Student: The target is dihydroorotate dehydrogenase from Pseudomonadota, and the site is a patch of helices and loops where a nanobody is modelled to sit.

Target sequence: MSYIYHIADQNAWEKAQEFGFYLGNERDQKDGFIHMSLPSQVKATALKYYADALHLVLLKMKESRLTDHLKWEPNAKGVIFPHYYKKLEIGDIDAALPFSSQTFDYETL

Starting nanobody: QVQLVESGGGLVQAGGSLRLSCAASGRTFSRSALGWFRQAPGKERDIVAAISASSRYTYYADSVKGRFTISRDNAKNTVYLQMNSLKPEDTAVYYCNARYRLRGSNGFEPSWGQGTQVTVSS

How should I read the comparisons?

Tutor: Structures and outcomes alike are computed predictions, not experimental findings. Each design is compared with the parent sequence, the best so far, and its edits carry forward only if it does better. Numbering is sequential along each chain, not an antibody scheme.

Student: What does A50->V + S54->Y + Y59->W + F108->G do to complex formation?

Tutor: It is predicted to be strongly disfavoured. In the parent, A50 and Y59 rest against target F19, and F108 against target G20. Larger side chains may crowd F19 while glycine removes a ring, but no reliable pose emerges to show the cause.

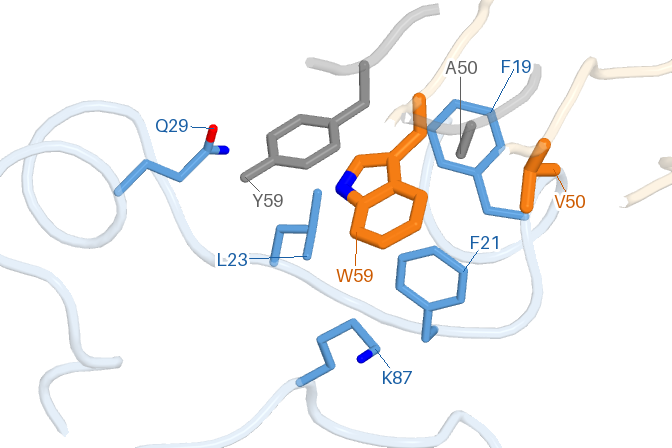
Binder edits Y59->W + A50->V, old side chains gray and new ones orange, with target F19, F21, L23, Q29 and K87 in blue. Dashes in these pictures mark polar contacts in a single prediction; the text follows the consensus of the predictions, so the two can differ.

Student: Judge S30->R + A33->V + L102->I + E109->D: does binding drop?

Tutor: Yes, predicted binding drops sharply. Of these binder positions, only A33 has a steady contact beforehand, with target F19. The variant cannot be placed with confidence, and no single edit can be blamed.

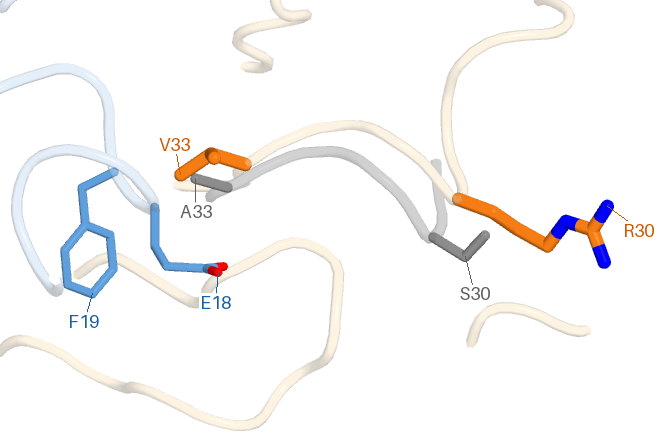
Binder edits A33->V + S30->R with target E18 and F19.

Student: True or false: L102->I alone strengthens binding.

Tutor: False; predicted binding is essentially unchanged. Neither side chain at this CDR3 position keeps hold of the target, so the parent sequence stays.

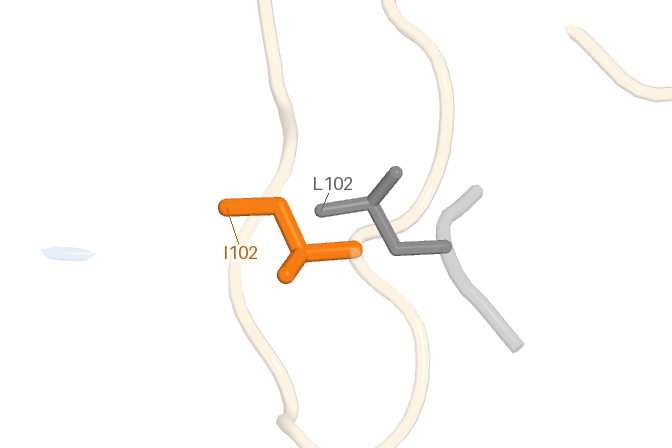
Binder edit L102->I, with no target residue near enough to draw.

Student: Predict the outcome of A33->K + Y59->S.

Tutor: Complex formation is predicted to be heavily disfavoured. Both original residues lie against target F19. A long, charged lysine probably suits that ring poorly, and serine offers little surface, but there is no dependable pose to check.

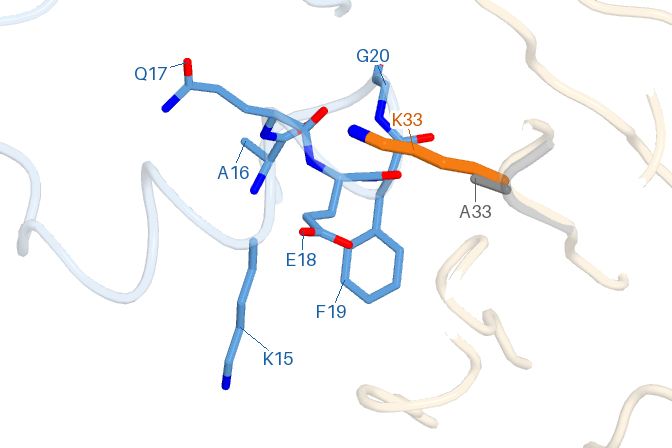
Binder edit A33->K, laid onto the earlier design's pose, with target K15 through G20.

Student: Does binding drop with S52->T + G107->Y?

Tutor: No, it is predicted to climb, and this becomes the parent sequence. In CDR2, S52 touches target E18, whereas T52 also reaches F19, plausibly through its extra methyl group. Binder Y107 makes no steady contact here, though the two effects are not separated.

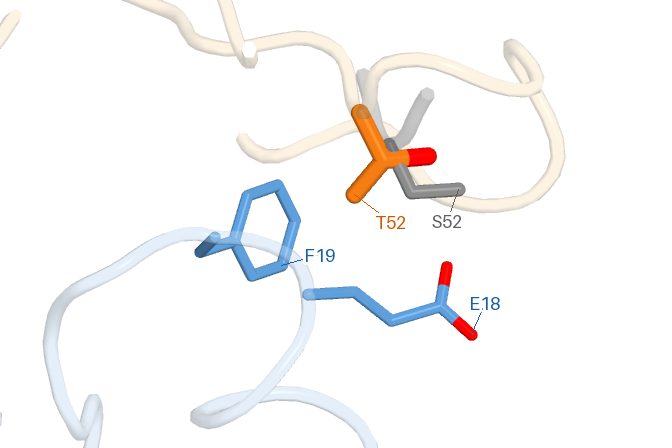
Binder edit S52->T with target E18 and F19.

Student: True or false: P110->E strengthens binding.

Tutor: True, predicted binding improves, and the edit is kept. Neither residue holds the target directly, but binder R99 gains a hydrogen bond to the target G20 backbone, and framework F37 replaces I47 against target K87. Removing proline may let CDR3 settle differently.

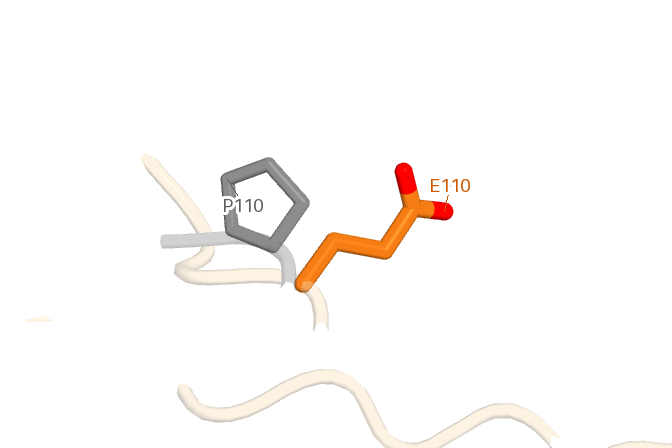
Binder edit P110->E, with no target residue near enough to draw.

Student: What does L102->I do on this parent sequence?

Tutor: It is predicted to leave complex formation about the same. The position still has no lasting contact, and the edit is set aside.

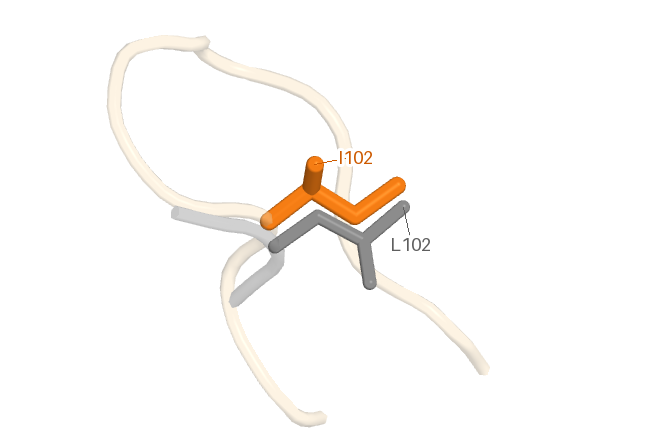
Binder edit L102->I, with no target residue within drawing range.

Student: Judge S32->L + A33->V + S55->G + L102->I: does binding drop?

Tutor: No, modelled binding climbs, and all four edits carry forward. Only position 33, in CDR1, touches the target, where valine offers F19 more nonpolar surface than alanine. Elsewhere, binder S54 gains a hydrogen bond to target E18, and binder Y107 one to the target G91 backbone. Closer packing or reshaped loops could be responsible.

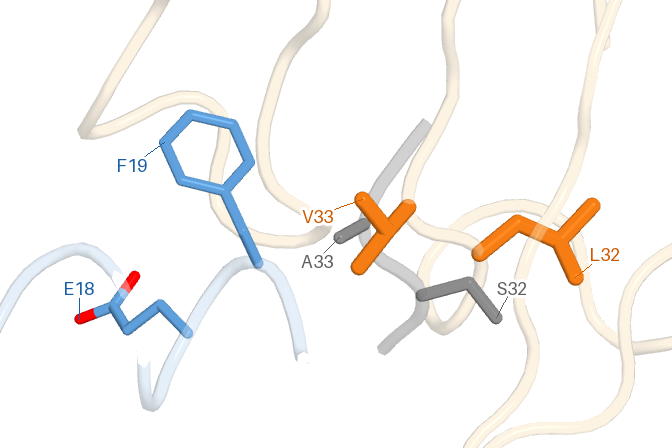
Binder edits A33->V + S32->L with target E18 and F19.

Student: True or false: Y59->R strengthens binding.

Tutor: False; predicted binding gets weaker. Arginine keeps this CDR2 position against target F19 and L23 and even adds a hydrogen bond to Q29. Tyrosine's ring probably fits that hydrophobic surface better.

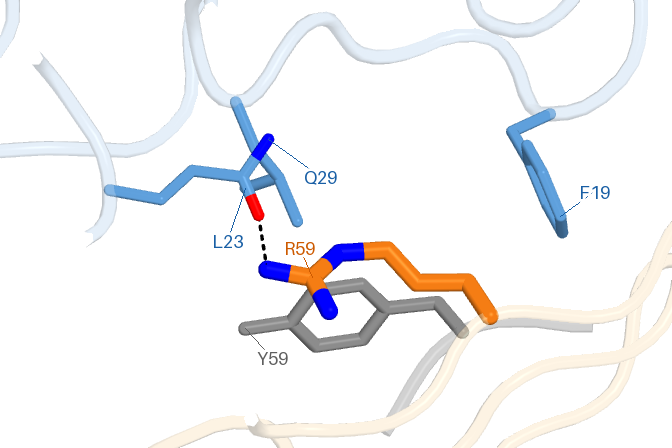
Binder edit Y59->R with target F19, L23 and Q29.

Student: Predict the outcome of N106->E + F108->R.

Tutor: Complex formation is predicted to be strongly disfavoured. In the parent, N106 touches target I90 and pairs backbone to backbone with G91, while F108 covers target G20 and I90. Neither replacement keeps a steady contact, suggesting that charges suit this patch poorly.

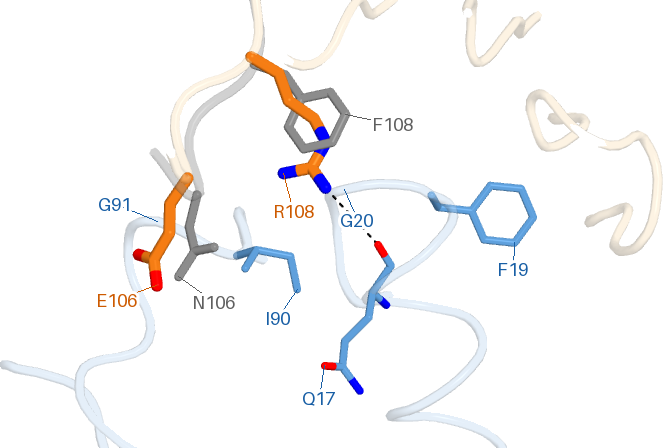
Binder edits F108->R + N106->E with target Q17, F19, G20, I90 and G91.

Student: Does binding drop with S30->R + R99->E + S105->T + E109->T?

Tutor: Yes, it is expected to fall steeply. Of these, only position 99 contacts the target. Arginine forms a salt bridge with target E89 and hydrogen-bonds to the G20 backbone. Glutamate bridges to target K87 instead, but loses that hydrogen bond and puts a negative charge beside E89. That is a likely cause, although the other edits may contribute.

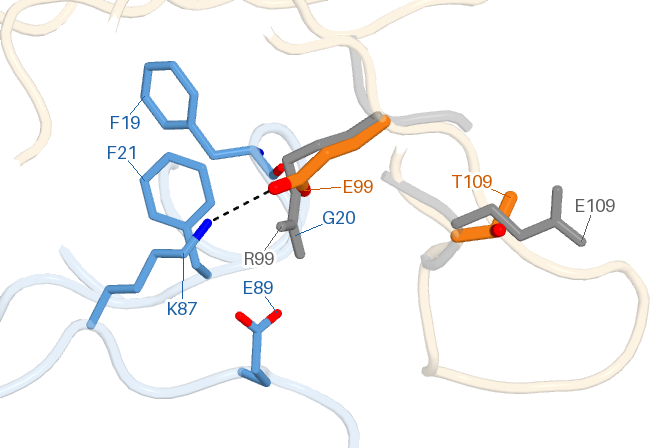
Binder edits R99->E + E109->T with target F19, G20, F21, K87 and E89.

Student: True or false: Y57->R + Y107->F strengthens binding.

Tutor: False; computed binding weakens. Binder Y57 spans target K15, E18 and F19. Arginine takes over binder R56's salt bridge to E18, but leaves F19 and brings positive charge near K15. Binder F107, lacking the hydroxyl, loses the hydrogen bonds to target G91 and D92. Either change could matter.

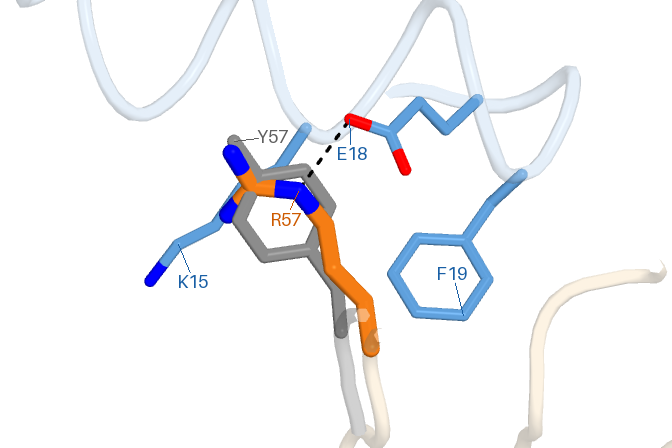
Binder edit Y57->R with target K15, E18 and F19.

Student: How does N106->I affect complex formation?

Tutor: It is predicted to be disfavoured. Isoleucine only grazes target I90 and G91, the backbone pairing disappears, and neighbouring binder Y107 loses its hydrogen bonds. Asparagine may support the loop shape these contacts need, which would explain how a side-chain swap breaks a backbone bond.

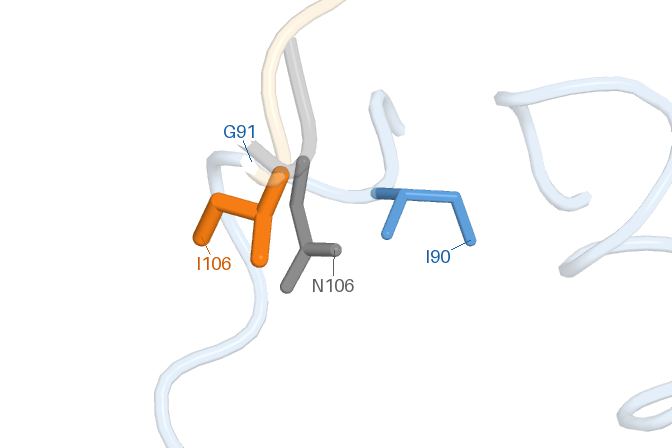
Binder edit N106->I with target I90 and G91.

Student: Judge T52->A + R99->H: does binding drop?

Tutor: Yes, predicted binding drops. Alanine keeps target F19 but loses E18. Histidine still lies on target F21, yet trades the E89 salt bridge for a hydrogen bond and misses the G20 backbone. Shorter reach at both positions, and histidine's usual lack of charge, may explain it.

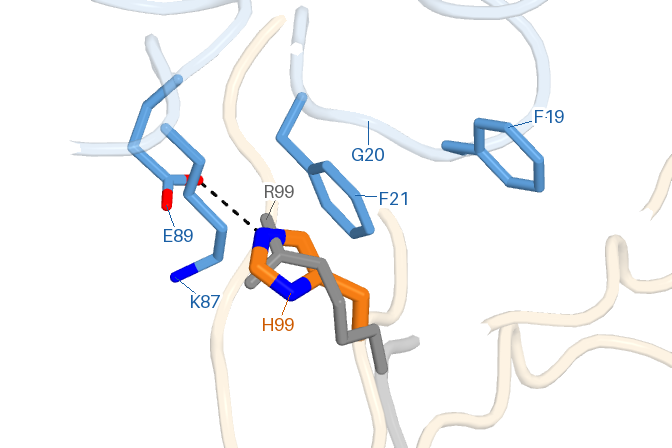
Binder edit R99->H with target F19, G20, F21, K87 and E89.

Student: True or false: Y57->S strengthens binding.

Tutor: False; binding is predicted to weaken. Serine hydrogen-bonds to target E18 but gives up the ring's packing across K15, E18 and F19, while binder S54 and R56 lose their bonds to E18. A small polar contact apparently cannot replace that broad cover.

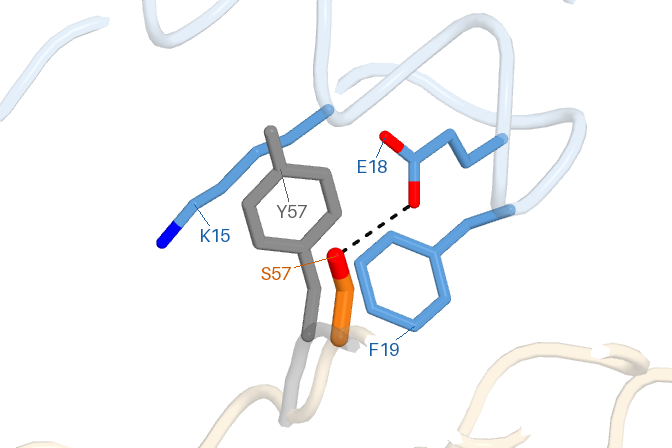
Binder edit Y57->S with target K15, E18 and F19.

Student: Predict the outcome of T52->S + R56->G + N106->D + F108->R.

Tutor: Complex formation is predicted to be greatly disfavoured. CDR2 loses T52's packing and R56's salt bridge with target E18. In CDR3, D106 touches target G91 without the backbone pairing, and R108 has no lasting contact. Both loops give up contacts, so the cost may be shared.

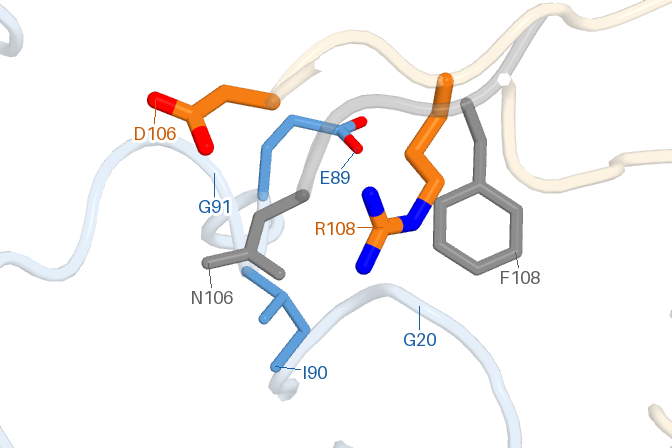
Binder edits N106->D + F108->R, the old binder laid onto the new pose, with target G20, E89, I90 and G91.

Student: Does binding drop with Y57->R + Y59->V + Y107->N + F108->L?

Tutor: Yes, modelled binding drops a long way. Binder V59 still meets target F19 and L23, but R57 loses target F19, N107 merely brushes target G91, and L108 loses target I90. Removing so many aromatic rings probably leaves too little packing surface.

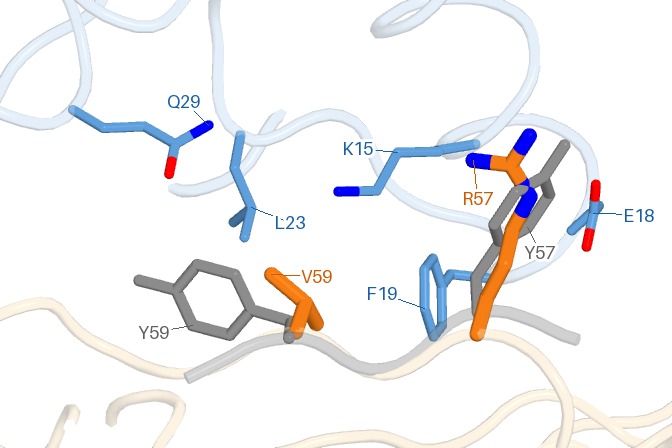
Binder edits Y57->R + Y59->V with target K15, E18, F19, L23 and Q29.

Student: True or false: R101->L strengthens binding.

Tutor: False; predicted binding gets much weaker. Both side chains only skim the target near Q17, so their own contacts do not explain it. Binder N106 and Y107 lose their hydrogen bonds to target G91, suggesting that R101 helps hold CDR3 in shape.

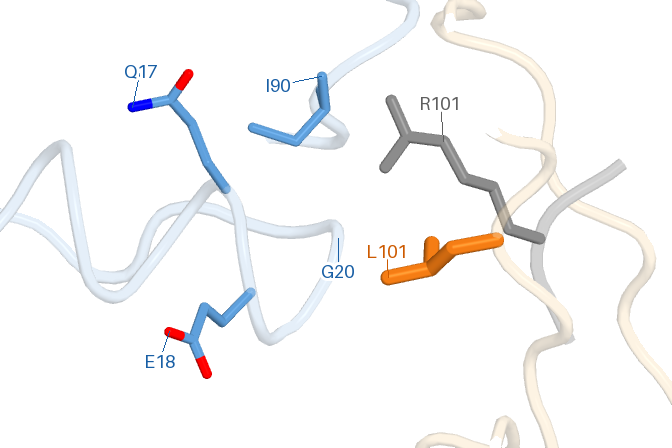
Binder edit R101->L with target Q17, E18, G20 and I90.

Student: Which design comes out best overall?

Tutor: The one carrying S32->L + A33->V + T52 from the earlier serine swap, together with S55->G + L102->I + G107->Y + P110->E. It is predicted to bind far better than the start, with a confidently modelled interface.

Final sequence: QVQLVESGGGLVQAGGSLRLSCAASGRTFSRLVLGWFRQAPGKERDIVAAITASGRYTYYADSVKGRFTISRDNAKNTVYLQMNSLKPEDTAVYYCNARYRIRGSNYFEESWGQGTQVTVSS

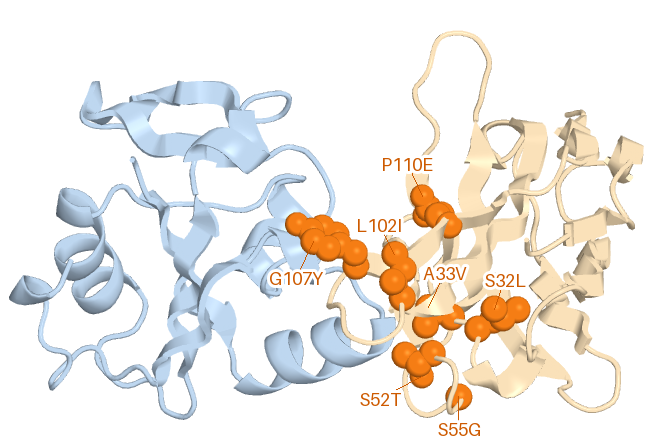
The whole final complex, target pale blue and binder pale orange, with side chains that differ from the start as orange spheres.

Student: So what does this target want from a binder?

Tutor: The predictions favour surrounding target F19 with compact side chains at binder V33, A50 and T52 and aromatic rings at Y57 and Y59, while binder S54 and R56 supply polar partners for target E18. Binder I47 and R99 cover target F21, and that long, positive arginine also reaches target E89 and the G20 backbone. Along target I90 to D92, they favour binder N106, Y107 and F108, with R101 retained as a likely loop support.

They disfavour trading the interface rings for small or charged side chains, or putting the tested aliphatic residues at binder positions 101 and 106. Designs that replace binder R99 also fare worse. At this site, a new hydrogen bond or salt bridge is not expected to make up for lost aromatic packing.